The starting design was an antibody Fv modelled against a DUF3143 domain-containing protein from Cyanobacteriota, lying across one of the target's strands and the neighbouring loops.

Target: MTLLPTDDTPLYNHPLPEIEQWLTSMGCQQDESELHCWHITKPDWRAEVCLDIEELTVRYHPTNDSASADNVRGSGDRSIFRTFKYSLSRQDIENAVFAGP

Starting design: VH: QVQLQQWGAGLLKPSETLSLTCAVYGGSVSDDQWSWIRQPPGKGLEWIGEIFNSEYTNYNPSLKSRVTMSVDTSKNQFSLKVSSVTAADTAVYFCARVSQEDDESGVWGKGTTVTVSS VL: QSVLTQPPSASGTPGQRVSISCSGSSSNIEHDYVWWYQQLPGTAPKLLIFRDDKRPSGVPDRFSGSKSGTSASLAISGLRSEDEADYYCAAFDFILNAWVFGTGTKVTVL

Binder residues are marked HC (heavy chain) or LC (light chain) and numbered sequentially along each chain; unmarked residues belong to the target. HC F52 and HC Y56 covered I80, while HC E50 and HC E101 formed salt bridges with R82 and R59, respectively. The light chain reached K85, S87, L88 and the target's E55. Every structure here, and every gain, loss or neutral effect, is a computational estimate rather than a measurement. Each mutant was built on and compared with the best design so far, called the template.

## Mutant 1

HC Q33Y/E101Y and LC H31L replaced three polar side chains. HC Q33 had touched I80 and hydrogen-bonded to the F81 backbone, HC E101 had paired with R59, and LC H31 had hydrogen-bonded to S87.

The predicted change in binding was a large decrease, and no reliable pose emerged. Losing several polar interactions while adding two bulky rings may have been too disruptive.

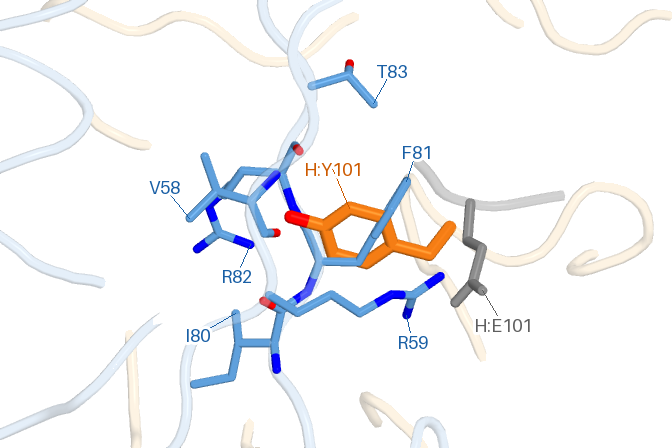
HC E101Y laid onto the template's pose near R59 and F81, with the old side chain gray, the new one orange and target residues blue. Throughout, dashed lines are the polar contacts of just the one model drawn; the description keeps to bonds found in a majority of the models.

## Mutant 2

HC D31N and LC D32S removed two negative charges. HC D31 had grazed D77, and LC D32 had hydrogen-bonded to T83.

The pair was computed to stabilize binding and became the template. HC N31 rested against R78 and made a backbone hydrogen bond with it, while LC S32 only brushed K85. Removing an acid beside D77 plausibly eased repulsion, though either mutation could have contributed.

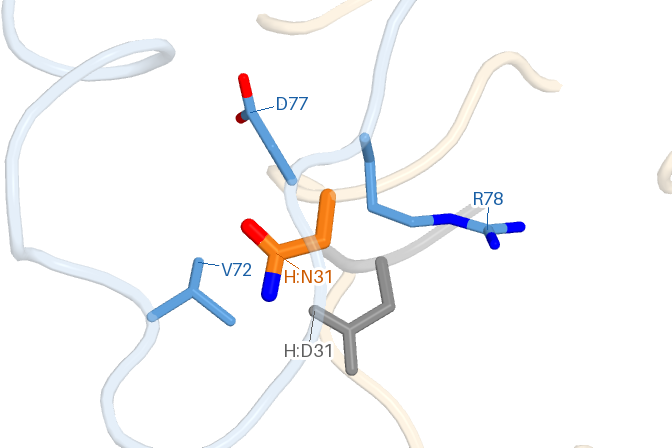
HC D31N beside D77 and R78.

## Mutant 3

HC E50D/E101P altered the glutamates that paired with R82 and R59.

Adding these mutations was expected to make binding much weaker, and the binder could not be placed with confidence. Aspartate has a shorter reach, and proline lacks charge and constrains the backbone, so both salt bridges may have suffered.

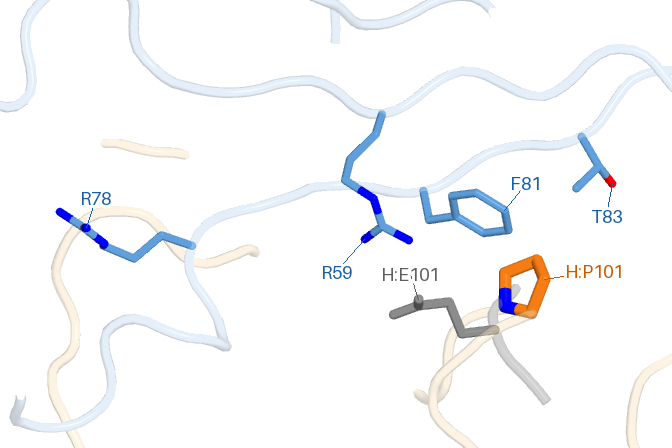
HC E101P near R59 and F81.

## Mutant 4

HC Q100F and LC F94W introduced larger side chains. HC Q100 had touched F81 and hydrogen-bonded to T83; LC F94 had lain against L88 and D92.

This was likely a major setback. With no dependable pose to inspect, a lost hydrogen bond and crowding were only possible explanations.

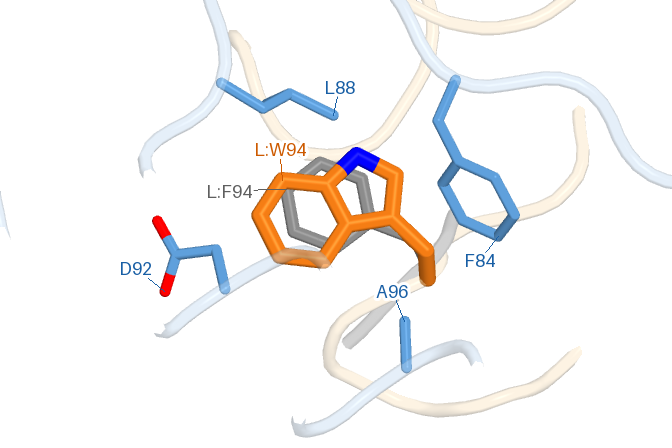
LC F94W among F84, L88, D92 and A96.

## Mutant 5

HC N31D and LC H31F/F92L changed the residues contacting R78, the S87 and L88 loop, and R82, respectively.

Predicted binding decreased. HC D31 only skimmed D77 and R78. LC F31 kept its packing but lost the S87 hydrogen bond, and LC L92 still touched R82. New hydrogen bonds elsewhere, including LC N97 to R82, apparently did not offset the lost ones and the restored acid.

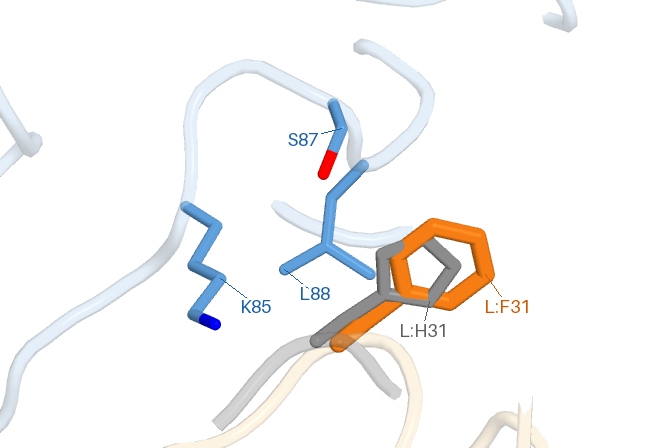
LC H31F beside K85, S87 and L88.

## Mutant 6

HC R97G/E101H came with LC Y33G. HC R97 had sat near the similarly charged R78, HC E101 had paired with R59, and LC Y33 had touched K85 and hydrogen-bonded to the target's E55.

The set was modelled as strongly destabilizing for binding and gave no trustworthy pose. Any relief of repulsion was probably outweighed by lost contacts and the flexibility of two glycines.

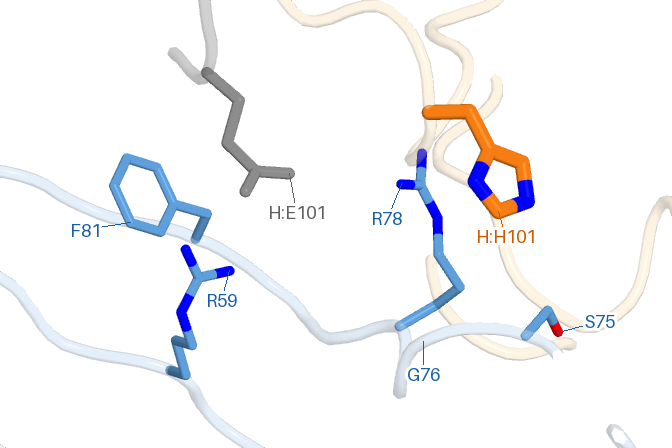
HC E101H laid onto the template's pose near R59, R78 and F81.

## Mutant 7

HC N31M/N53M exchanged two asparagines for methionines. HC N31 had engaged R78, whereas HC N53 had no consistent partner.

The exchange was expected to weaken binding. HC M31 hardly reached R78 and lost the backbone hydrogen bond, and HC M53 found no lasting contact. Hydrophobic chains seemed to offer little to this charged loop.

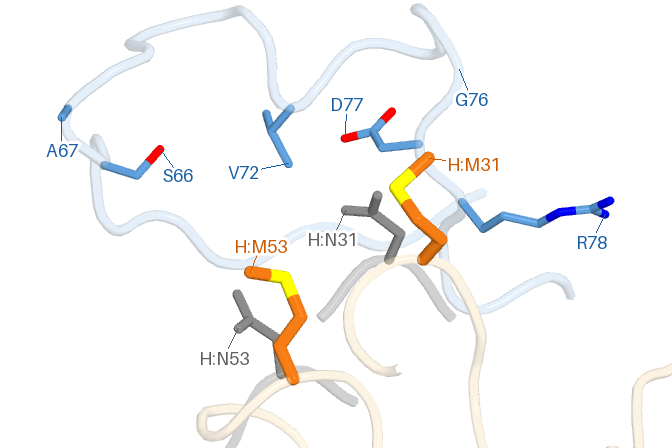
HC N31M/N53M near S66, A67, D77 and R78.

## Mutant 8

HC F52E and LC F92E turned two rings into acids. HC F52 had covered P62, R78, S79 and I80, and LC F92 had leaned on R82.

This was likely a large step backward, with no convincing pose. Although arginines lay nearby, burying carboxylates costs hydration, and poorly aligned charges may not have repaid that cost.

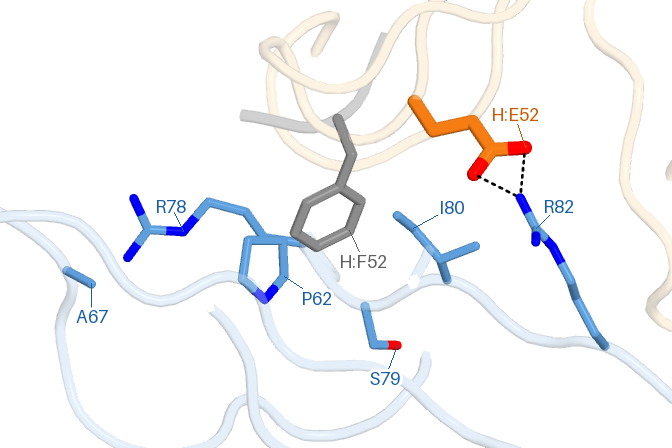
HC F52E among P62, R78, S79 and I80.

## Mutant 9

HC D32N and LC F92H changed a salt-bridge partner of R78 and the ring against R82.

Predicted binding was essentially unchanged, and the template stayed. HC N32 lost steady contact with the target, LC H92 still met R82, and LC N97 gained hydrogen bonds to R82 and the P101 backbone. Gains and losses may have cancelled.

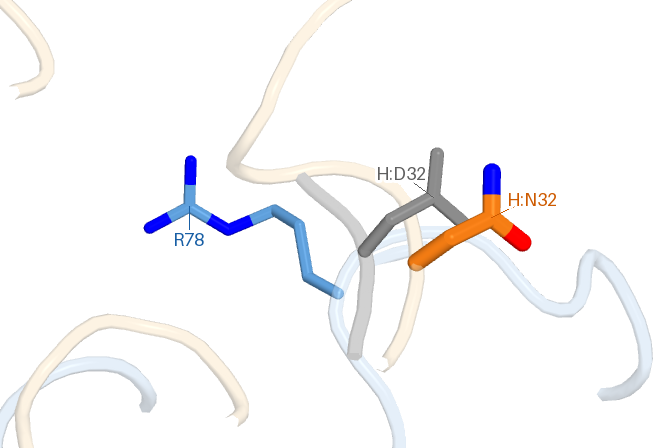
HC D32N beside R78.

## Mutant 10

HC N53D and LC F92R added opposite charges. HC N53 had lacked a steady contact, and LC F92 had rested on R82.

The computed verdict was more stable binding, and both mutations entered the template. The contacts did not readily explain this: HC D53 had no steady partner, and LC R92 put a positive charge near R82. LC N97 hydrogen-bonded to R82, but had also done so in mutants that brought no gain.

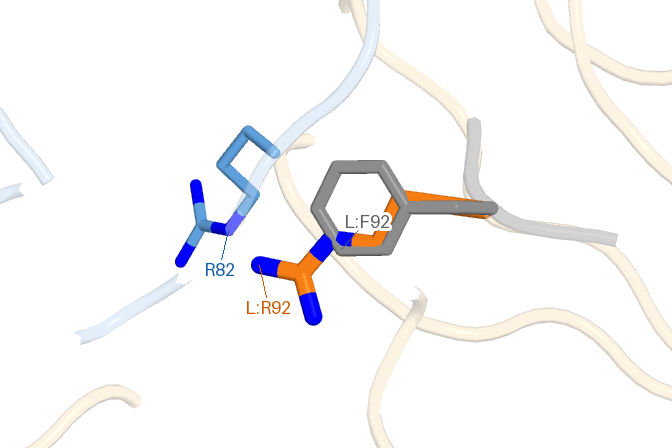
LC F92R beside R82.

## Mutant 11

HC F52Y/Y56I and LC R51K changed both rings over I80 and the arginine paired with the target's E55. HC Y56 had also hydrogen-bonded to R82.

These mutations were expected to leave binding about the same and were not kept. HC Y52 added hydrogen bonds to H61 and the R78 backbone, HC I56 retained the packing without the R82 bond, and LC K51 preserved the salt bridge. Hydrophobic cover and charge pairing survived, which probably explained the tolerance.

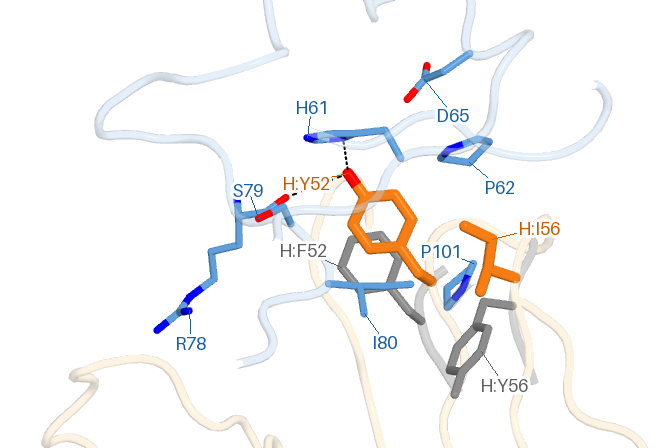
HC F52Y/Y56I around H61, P62, I80 and P101.

## Mutant 12

LC S32D/R92F restored two starting residues. LC S32 had grazed K85, and LC R92 had sat near R82.

The reversal was likely a setback. LC D32 regained its T83 hydrogen bond and LC F92 its packing, while LC N97 lost its bond to R82. This suggested that at least one of the earlier light-chain mutations mattered, despite their unimpressive contacts.

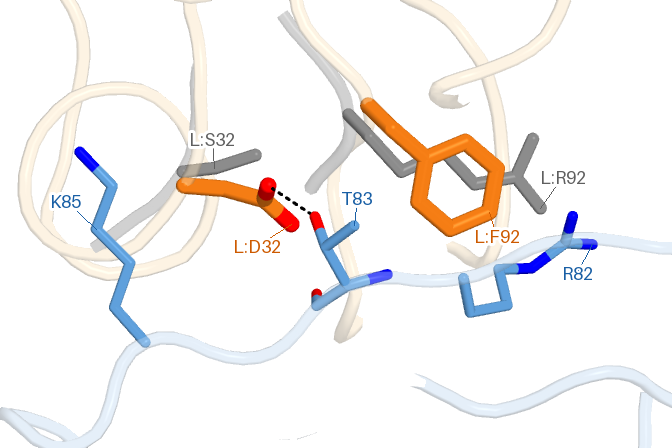
LC S32D/R92F near R82, T83 and K85.

## Mutant 13

HC N31Y/E101F and LC R92Y installed three aromatics. HC N31 had touched R78, HC E101 had engaged R59 and F81, and LC R92 had neighboured R82.

Predicted binding fell, and the binder adopted a different pose. HC F101 lay among Y12, L16, I19, I53 and Y86, HC Y31 met E54, and LC Y92 hydrogen-bonded to N13. Trading a salt bridge for hydrophobic surface may have favored another patch.

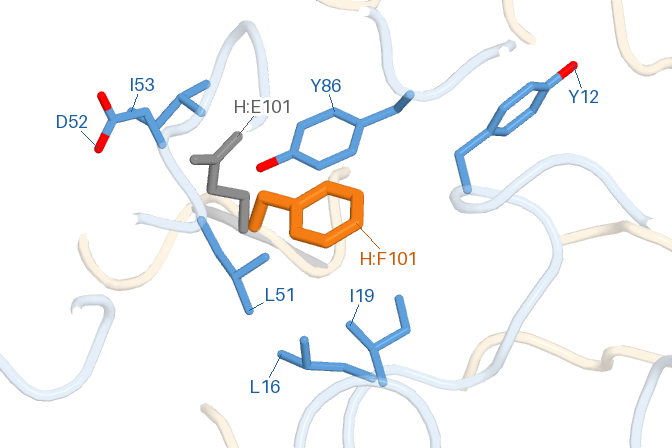
HC E101F near Y12, L16, I19, I53 and Y86, with the template laid onto the mutant's pose.

## Mutant 14

HC E55M/E101A came with LC F94R. HC E55 had touched P62 and T63, HC E101 had paired with R59, and LC F94 had covered L88 and D92.

The combination was computed to destabilize binding. HC M55 extended to N64 and LC R94 formed a salt bridge with D92, but HC A101 kept only the F81 contact. Losing the R59 pairing was a plausible cause, though it was not isolated.

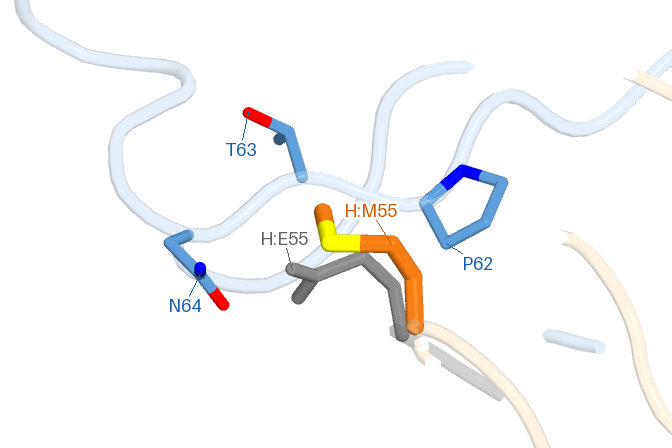
HC E55M alongside P62, T63 and N64.

## Mutant 15

HC N31Y/F52S added one ring and removed another. HC N31 had touched R78, and HC F52 had spanned P62, R78, S79 and I80.

Binding was expected to be little different, so the template stayed. HC Y31 lay against D77 and R78, while HC S52 reached only I80. The new ring may have compensated for the old one, and HC Q33 replaced HC Y56 as a hydrogen-bond partner of R82.

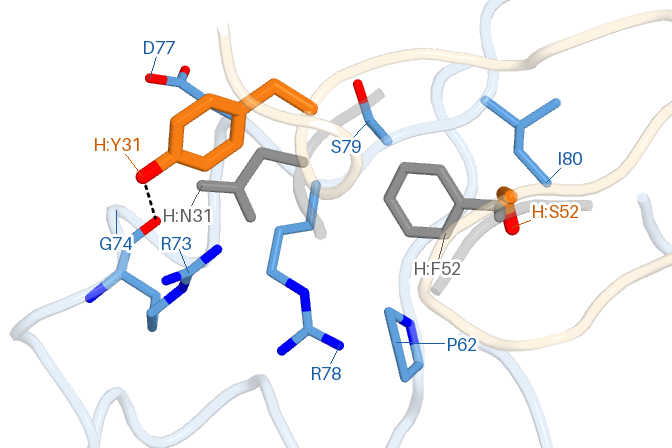
HC N31Y/F52S near P62, D77, R78 and I80.

## Mutant 16

HC N31D and LC R92F/F94H changed the residues beside R78, R82, and the L88 and D92 patch, respectively.

The result was likely a step backward. HC D31 made only glancing contact with D77 and R78, and HC D32 lost its R78 salt bridge. LC F92 rested on R82, and LC H94 touched just L88. As in mutant 5, an acid near D77 was a reasonable suspect, here alongside the loss of LC R92.

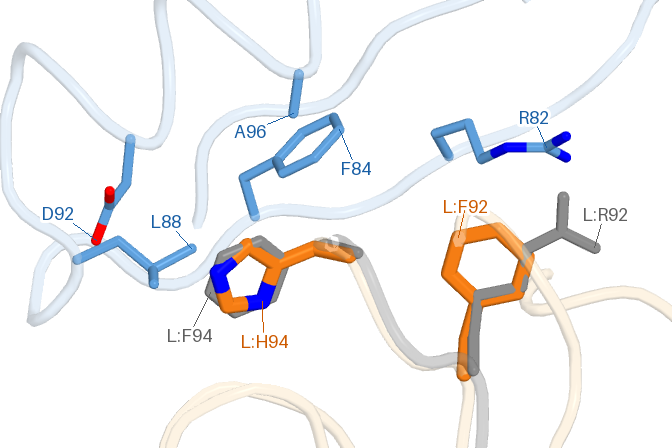
LC R92F/F94H near R82, L88 and D92.

## Mutant 17

HC E55D/Y56F came with LC F94H. HC E55 had touched P62 and T63; HC Y56 had covered P62, I80 and P101 and hydrogen-bonded to R82; LC F94 had met L88 and D92.

Predicted binding increased, and this became the template. HC F56 gave up the hydrogen bond but extended its packing to W45 and H61, while HC D55 kept P62 and LC H94 kept L88. R78 now paired with HC D53 instead of HC D32, hydrogen-bonded to the HC S30 backbone and no longer lay close to HC R97. A better-seated ring and more favorable charges around R78 probably helped, although no single mutation could be credited.

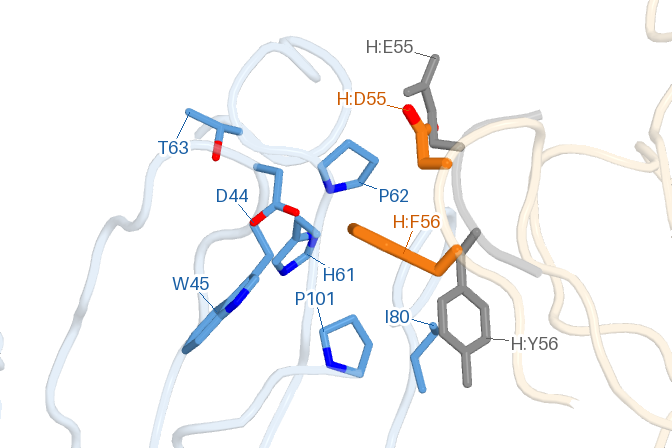
HC E55D/Y56F among W45, H61, P62, I80 and P101.

## The resulting design and the target's preferences

Mutant 17 was the best design overall, with a confidently modelled interface and a far better predicted result than the start. It carried HC D31N/N53D/E55D/Y56F and LC D32S/F92R/F94H.

Final design: VH: QVQLQQWGAGLLKPSETLSLTCAVYGGSVSNDQWSWIRQPPGKGLEWIGEIFDSDFTNYNPSLKSRVTMSVDTSKNQFSLKVSSVTAADTAVYFCARVSQEDDESGVWGKGTTVTVSS VL: QSVLTQPPSASGTPGQRVSISCSGSSSNIEHSYVWWYQQLPGTAPKLLIFRDDKRPSGVPDRFSGSKSGTSASLAISGLRSEDEADYYCAARDHILNAWVFGTGTKVTVL

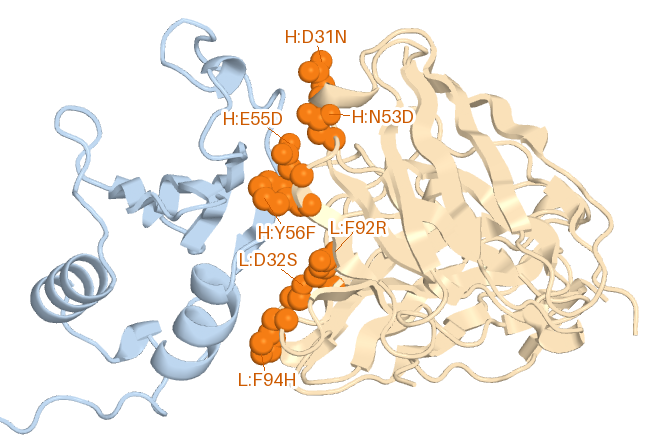
The whole final complex, with the target pale blue, the binder pale orange and side chains that differ from the start as orange spheres.

The predictions favor a hydrophobic centre ringed by charged and polar partners. Phenylalanines at HC 52 and HC 56 cover P62 and I80, although tyrosine or serine at the first and isoleucine at the second were tolerated in particular combinations. Around them, HC E50, HC D53 and HC E101 pair with R82, R78 and R59, respectively. LC R51 and LC Y33 hold the target's E55, LC D52 meets K85, and HC Q100 and LC H31 supply hydrogen bonds to T83 and S87.

They also favor neutral asparagine at HC 31, small serine at LC 32 and, for reasons the contacts leave unclear, arginine at LC 92. They disfavor an acid at HC 31, paired acids at HC 52 and LC 92, and added aromatic bulk at HC 100 and LC 94 together. Because mutations always came in groups, each single-position preference is an inference. The most consistent is to keep the glutamate at HC 101, since every mutant that replaced it was predicted to fare worse.